# Designing a minibinder against a Thermoplasmatota topoisomerase

The target is a topoisomerase from Candidatus Thermoplasmatota.

Target sequence: MNIEESLDVVEQTIQELIIRNHTIPIIVEGKKDKISLQNLGIKGEIIIYNKGKSLTDFCDWIAKSNAEVIILTDWDRRGGMLCHRMMELFNGRVAYDTAFREIFAKHTMIKTVEGMDSWLQTMNKMIDQ

Starting minibinder: MSEEFEEALRKAEEAAEKWIRENPNAKKPPRIIPKPLRDGSGYVALRYFDKDGKIKFIVYVYQ

Predicted starting complex, target first:
């Protein structure tokens, strides 16, 4: 898939993420990931993984208030392991959605949610019109 | 097309026109992206670049 096709897919995916996030929280790894998403128009709830809790305690806390979540950890090695562990802990308790993460991983050359804002700016400049 | 779709489209077009008037030196025009769904609902998105060149979306949902 060429750069223009990937950019179109990512932009459409961000629009759908904005809509889903009106009612469904997004879990990210850090504050810079949250800022990157807010810069892209995400206005709903964004939950930062609290490293001061065990992952089990964090996911238990999420499950008390949420029937569904979007998991959007980074798609590097550590972020993938974290995503996998969250899926295991949520299984049977919380509906989790990893599709946005999978699409961004396939269609960008970056590894992090933090980098999404900058990547989009760069790609749009390369397709300068 | 439904009246709700046409209203969402009108809102997106009006916002785009306002943005163009307020940003006469912008290098990239705003883009309107309609996404109707089979059940008659959907959204119309306005994609634009702010003064720092950052991509932004405004989404008008309809049912």
């Amino acid at each position: 898939m060429n750069i223009e096709e990937s950019l179109d897919v990512v932009e459409q995916t961000i629009q759908e993420l904005i809509i889903r996030n009106h009612t469904i929280p997004i879990i990210v790894e850090g504050k810079k990931d949250k800022i990157s998403l807010q810069n892209l128009g995400i206005k709903g709830e964004i939950i930062i993984y609290n490293k001061g809790k065990s992952l089990t305690d964090f996911c238990d806390w999420i499950a008390k208030s949420n029937a569904e979540v979007i998991i959007l950890t980074d798609w590097d090695r550590r972020g993938g392991m974290l995503c996998h562990r969250m899926m295991e802990l949520f299984n049977g308790r919380v509906a989790y959605d990893t599709a946005f993460r999978e699409i961004f991983a396939k269609h960008t050359m970056i590894k992090t949610v933090e980098g999404m804002d900058s990547w989009l700016q760069t790609m749009n400049k390369m397709i300068d019109q | 097309m439904s009246e709700e779709f046409e209203e969402a489209l009108r809102k997106a077009e009006e916002a785009a026109e306002k943005w163009i008037r307020e940003n006469p030196n912008a290098k990239k025009p705003p883009r309107i992206i309609p996404k109707p769904l089979r059940d008659g609902s959907g959204y119309v998105a306005l994609r634009y670049f702010d003064k720092d060149g950052k991509i932004k979306f405004i989404v008008y949902v309809y049912q």

Every structure and outcome here is a model's prediction, untested by experiment.

1. Q: I'm tempted to drop A45R. Would I miss a better binder? A: No, predicted binding declines. A small side chain on the binder's second strand becomes long and positive. Neither design docks convincingly, so contacts cannot explain the difference. The start remains the current lead.

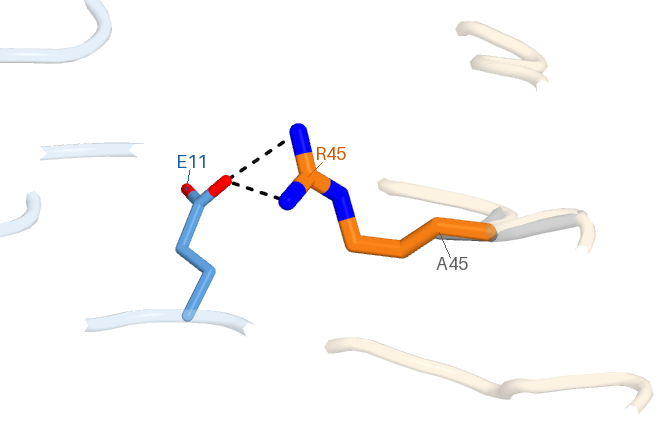
A45R near target Glu11, with the old side chain gray, the new one orange and target residues blue. In every panel, a dashed line is a polar contact in that particular model; the text goes by what most predictions agree on, which may be fewer bonds.

2. Q: Y43N, F49L and F57E: keep or toss? A: Toss; modelled binding worsens. The binder gives up three aromatic rings on its second and third strands, but without a reliable pose before or after, the cause is unclear.

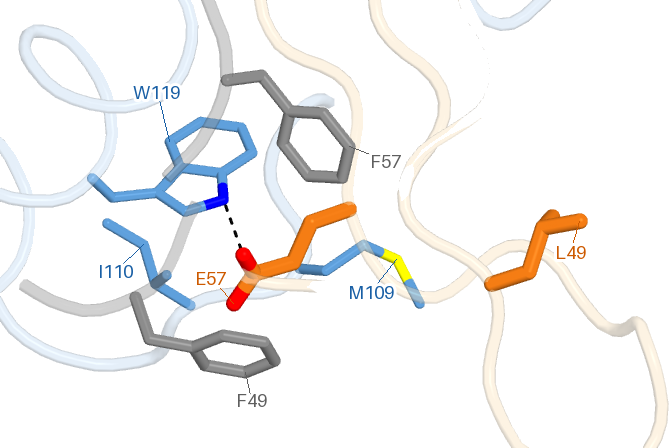
F57E and F49L with target Met109, Ile110 and Trp119.

3. Q: How do K35R, K56Q and F57Y affect complex formation? A: It is predicted to be favoured, and this variant becomes the current lead. A definite pose emerges. On the binder's first strand, Arg35 forms a salt bridge with target Asp8, rests against Gln12 and Gln15, and hydrogen-bonds to the latter. On its third, Gln56 hydrogen-bonds to the backbone of target Asn39. Binder Tyr57 lies against target Glu11, Ile14 and Gln15, hydrogen-bonds to Glu11 and shares a backbone hydrogen bond with Leu40. Tyrosine's hydroxyl plausibly suits this partly polar patch, though no single change can claim the gain.

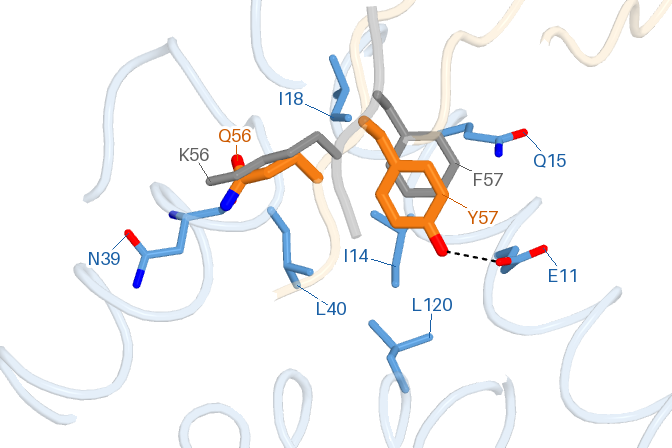
F57Y and K56Q with target Glu11, Ile14, Gln15, Asn39 and Leu40.

4. Q: What do Y57H and V59Q do to the strength of the complex? A: They are predicted to weaken it greatly, leaving no dependable pose. Histidine may not reach target Glu11 as tyrosine does, while polar glutamine replaces a valine nestled against target Gln15, Ile18 and Ile19.

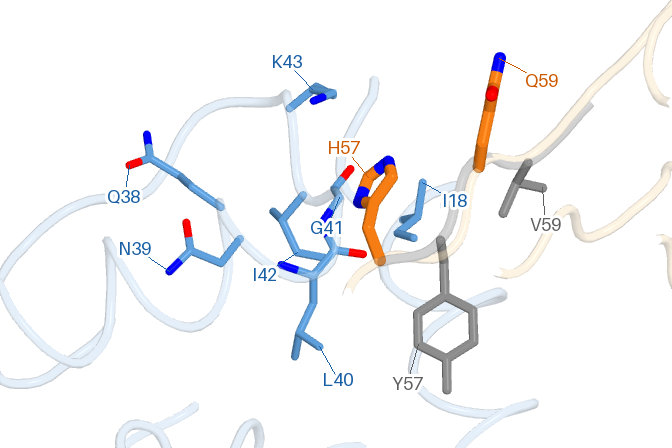
Y57H and V59Q with target Ile18, Asn39 and Leu40.

5. Q: Would dropping A45L, K54R and Y57F mean missing a better binder? A: No, predicted binding falls sharply and docking becomes uncertain. Leucine may crowd target Gln15 where alanine fits, and phenylalanine lacks the hydroxyl for bonding to target Glu11. Binder Lys54 only grazes the target in the current lead.

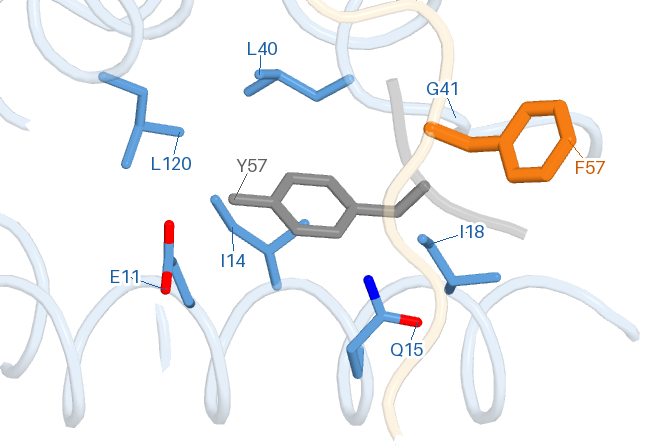
Y57F with target Glu11, Ile14, Gln15 and Ile18.

6. Q: V59I: keep or toss, binding-wise? A: Keep; computed binding improves, making this the current lead. Like valine, binder Ile59 touches target Gln15 and Ile19. Target Ile18 now meets binder Tyr57 instead, and that tyrosine loses its backbone bond to target Leu40. The extra carbon may give a snugger fit against the helix.

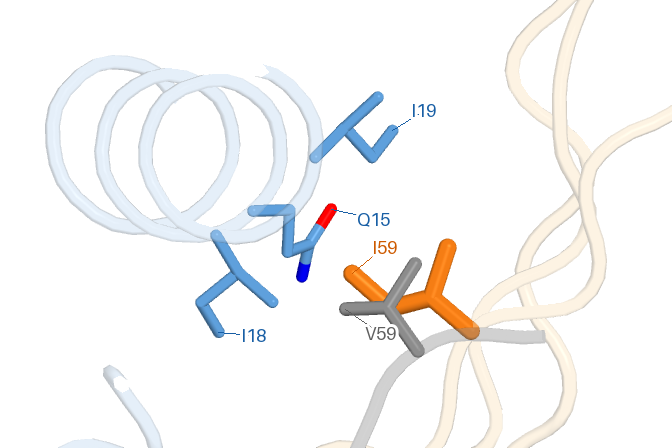
V59I with target Gln15, Ile18 and Ile19.

7. Q: What is the forecast for complex formation with K28Y and I55L? A: It is predicted to be strongly disfavoured, with no settled pose. Tyrosine cannot replace the salt bridge from the binder's loop residue Lys28 to target Asp128. Leucine also reshapes the side chain facing target Leu120 and Asn124, so either change could be responsible.

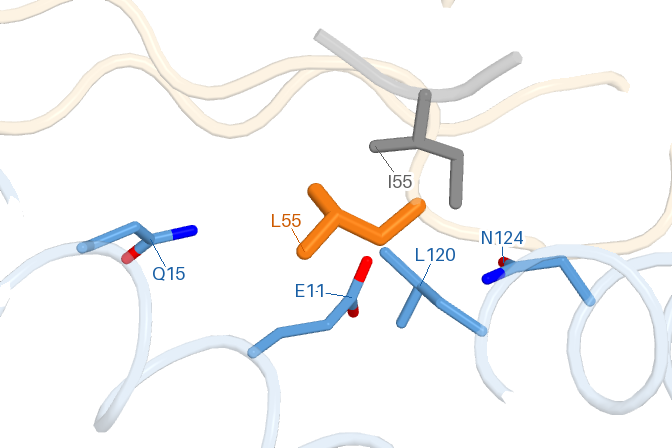
I55L with target Leu120 and Asn124.

8. Q: What does I55T do to the strength of the complex? A: Nothing notable is predicted, so the current lead keeps Ile55. Threonine still touches target Leu120 and trades packing against Asn124 for a hydrogen bond. Binder Phe49 gains contact with target Asn124, and binder Lys54 with target Asn39. These gains may offset the lost hydrophobic surface.

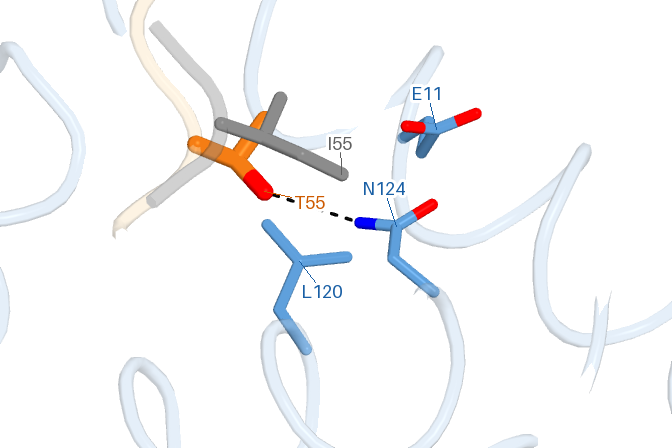
I55T with target Glu11, Leu120 and Asn124.

9. Q: If I drop R35K, Y43W and R47E, do I miss a better binder? A: No, expected binding declines steeply and no clear pose survives. Binder Arg47 pairs with target Glu11 and hydrogen-bonds to Asn124, so glutamate there probably meets repulsion. The other changes may disturb binder Arg35's bridge to target Asp8 and binder Tyr43's fit against target Gln15, Glu16 and Ile19.

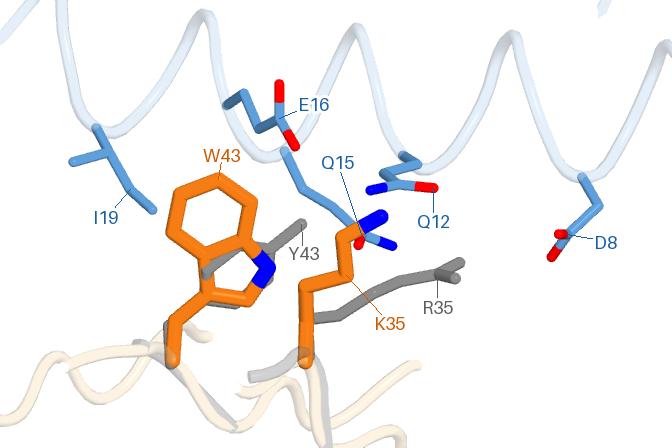
Y43W and R35K with target Asp8, Gln12, Gln15, Glu16 and Ile19.

10. Q: Keep or toss G42R? A: Toss; modelled binding is far worse and the placement unreliable. Binder Gly42 has no consistent target contact to explain this. Perhaps the second strand needs glycine's backbone freedom here.

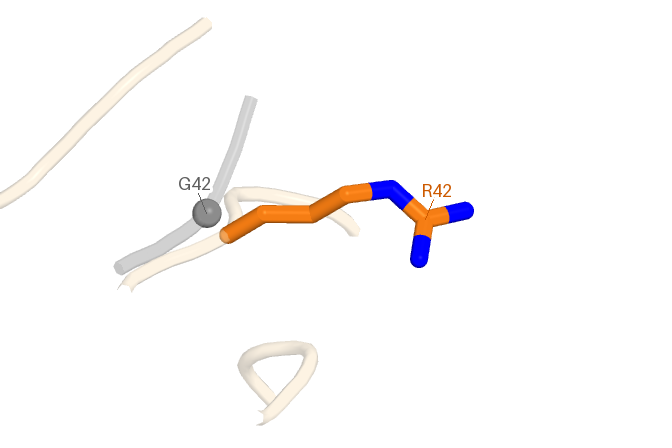
G42R, with no target residue close enough to draw.

11. Q: How does complex formation respond to P34E, R35A and Q56K? A: It is predicted to be heavily disfavoured, without a convincing pose. Alanine cannot reproduce arginine's bonds to target Asp8 and Gln15, a likely cost. Lysine may also upset the bond to target Asn39, while binder Pro34 has no lasting contact to lose.

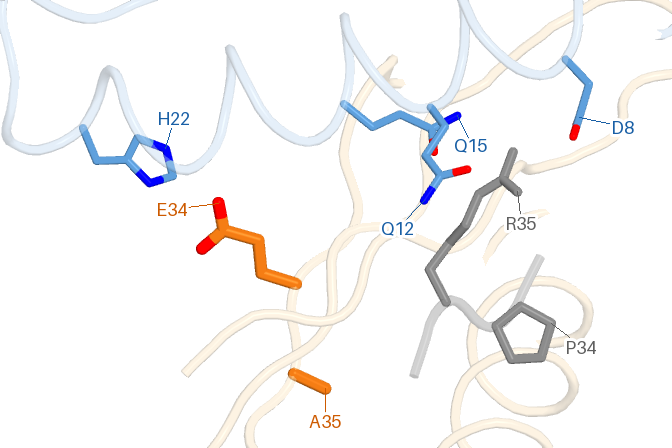
R35A and P34E with target Asp8, Gln12, Gln15 and His22.

12. Q: What do R31K and I55P do to the complex's strength? A: They strengthen it greatly in the model, and both enter the current lead. Binder Pro55 keeps contact with target Leu120 and exchanges Asn124 for Leu40. Binder Phe49 now meets target Asn124, which loses its hydrogen bond to binder Arg47, and the backbone of binder Asp52 bonds to target Gln121. Proline's rigid, nonpolar ring may suit the two leucines. Binder position 31 makes no regular contact either way, but its contribution cannot be separated out.

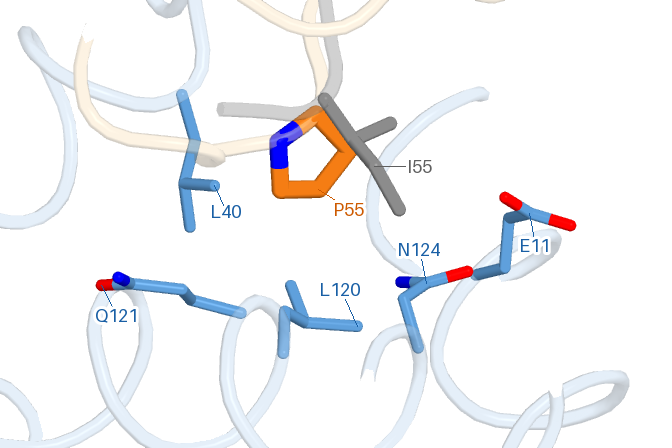
I55P with target Leu40, Leu120, Gln121 and Asn124.

13. Q: Would leaving out K28R and Y57F cost me a better binder? A: No, predicted binding drops sharply and the pose becomes doubtful. Arginine preserves the positive charge facing target Asp128, so suspicion falls more on losing the tyrosine's hydrogen bond to target Glu11, although neither change is tested alone.

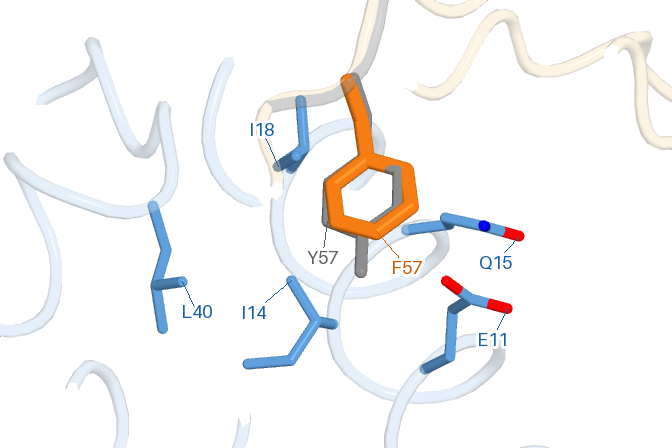
Y57F with target Glu11, Ile14, Gln15, Ile18 and Leu40.

14. Q: A45D, P55V and I59F: keep or toss? A: Toss; computed binding is much worse, with docking unresolved. Aspartate puts a charge where alanine sits against target Gln15, valine removes the ring beside target Leu40 and Leu120, and phenylalanine may be too bulky against target Ile19.

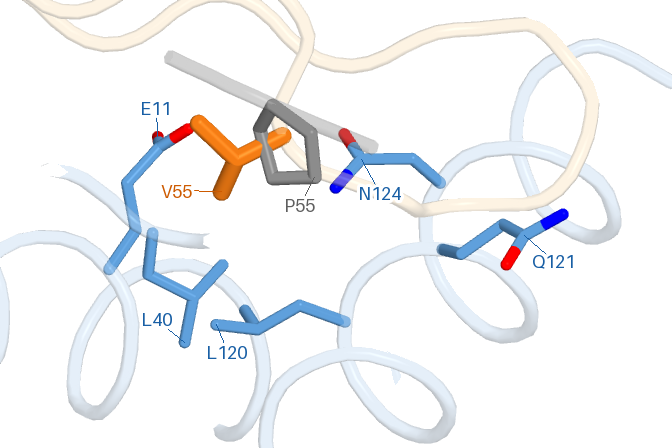
P55V with target Leu40, Leu120 and Asn124.

15. Q: What should R35L, R47H and V61D mean for complex formation? A: It is predicted to be strongly disfavoured, and no trustworthy pose remains. The arginines bridging to target Asp8 and Glu11 are both gone, and aspartate is probably a poor substitute for valine against hydrophobic target Ile19.

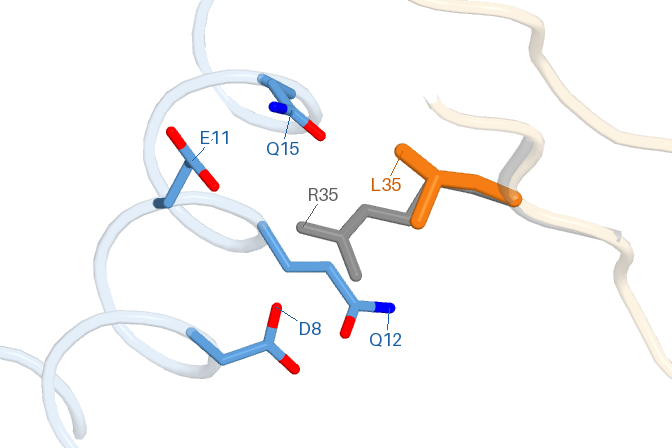
R35L with target Asp8, Glu11, Gln12 and Gln15.

16. Q: What do I33L and Y43K do to the strength of the complex? A: A large weakening is predicted, with no clear docking. Binder Ile33 only brushes target Gln15, whereas binder Tyr43 hydrogen-bonds to it and also covers target Glu16 and Ile19. Losing that ring seems the likelier cause.

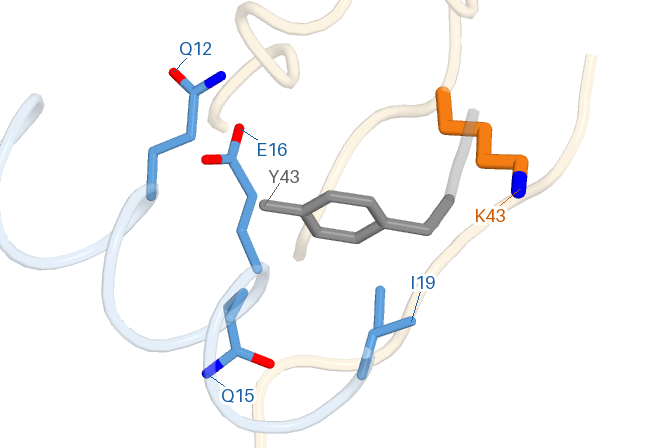
Y43K with target Gln12, Gln15, Glu16 and Ile19.

17. Q: Suppose I drop R47Q and P55T. Do I miss a better binder? A: No, expected binding falls a long way and the pose is uncertain. Threonine at binder position 55 still allows docking in variant 8, which points toward the lost salt bridge to target Glu11. Giving up proline may add to the cost.

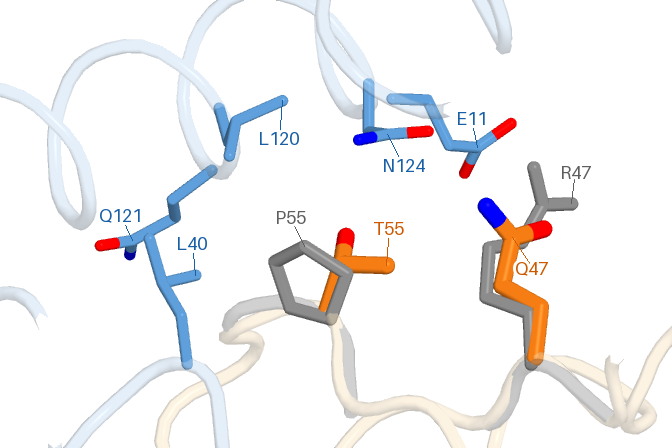
P55T and R47Q with target Glu11, Leu40, Leu120 and Asn124.

18. Q: G53V and K54H: keep or toss? A: Toss; modelled binding worsens greatly, with no firm placement. In the current lead, Lys54 lies against target Asp117 and Gln121 and forms a salt bridge with the aspartate, which mostly neutral histidine is unlikely to maintain. Binder Gly53 scarcely reaches target Gln121, but valine could strain the backbone.

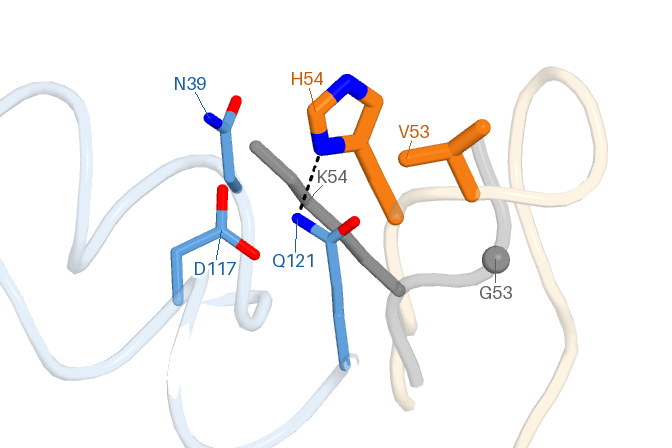
K54H and G53V with target Asn39, Asp117 and Gln121.

19. Q: How do R35K, Q56R and Y57F affect complex formation? A: It is predicted to be heavily disfavoured, leaving no credible pose. The replaced residues hydrogen-bond to target Gln15, Asn39 and Glu11, respectively. Keeping a charge and a ring is apparently not enough when all three are altered together.

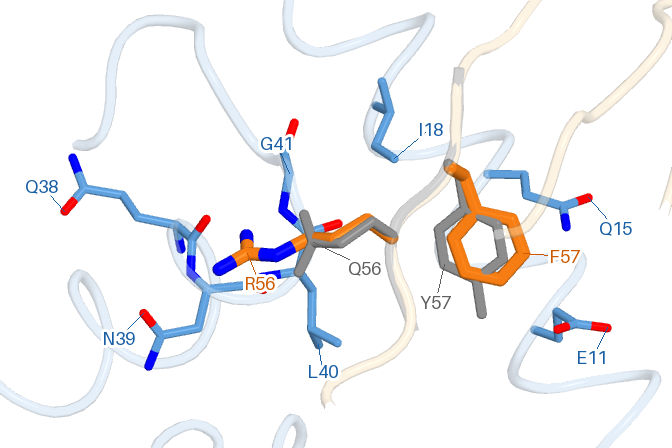
Y57F and Q56R with target Glu11, Gln15, Asn39 and Leu40.

The best design overall is variant 12, predicted to bind far better than the start, with a confidently modelled interface. It carries R31K, K35R, I55P, K56Q, F57Y and V59I.

Final sequence: MSEEFEEALRKAEEAAEKWIRENPNAKKPPKIIPRPLRDGSGYVALRYFDKDGKPQYIIYVYQ

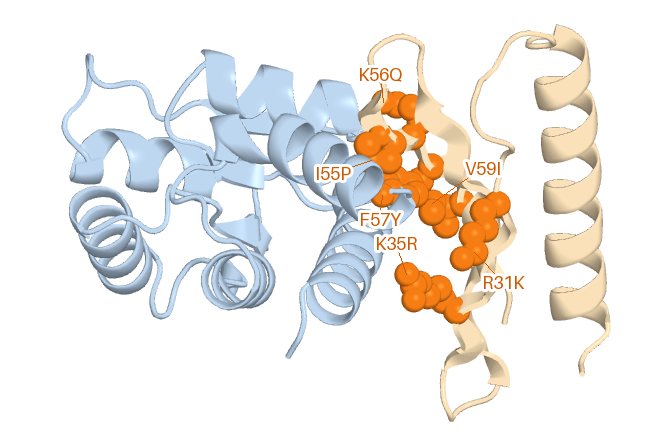
The whole final complex, with the target pale blue, the binder pale orange and side chains that differ from the start as orange spheres.

So what does this target want? The predictions favour positive binder side chains opposite its acidic residues: Arg35, Arg47, Lys54 and Lys28 pair with target Asp8, Glu11, Asp117 and Asp128, respectively. Along the target helix from Glu11 to Ile19, they favour tyrosines that both pack and hydrogen-bond at binder positions 43 and 57, a small residue at 45, and aliphatic side chains at 59 and 61, with isoleucine preferred to valine at 59. Binder Pro55 against target Leu40 and Leu120, binder Gln56 at the backbone of target Asn39, and binder Phe49 on target Asn124 extend the interface.

The predictions argue against removing those salt bridges, losing binder Tyr57's hydroxyl, putting charges at the nonpolar contacts, or replacing binder Gly42 and Gly53 with bulky residues. Most of these preferences are inferred from combined changes; only V59I's gain, G42R's loss and I55T's neutrality are isolated against a clearly docked design.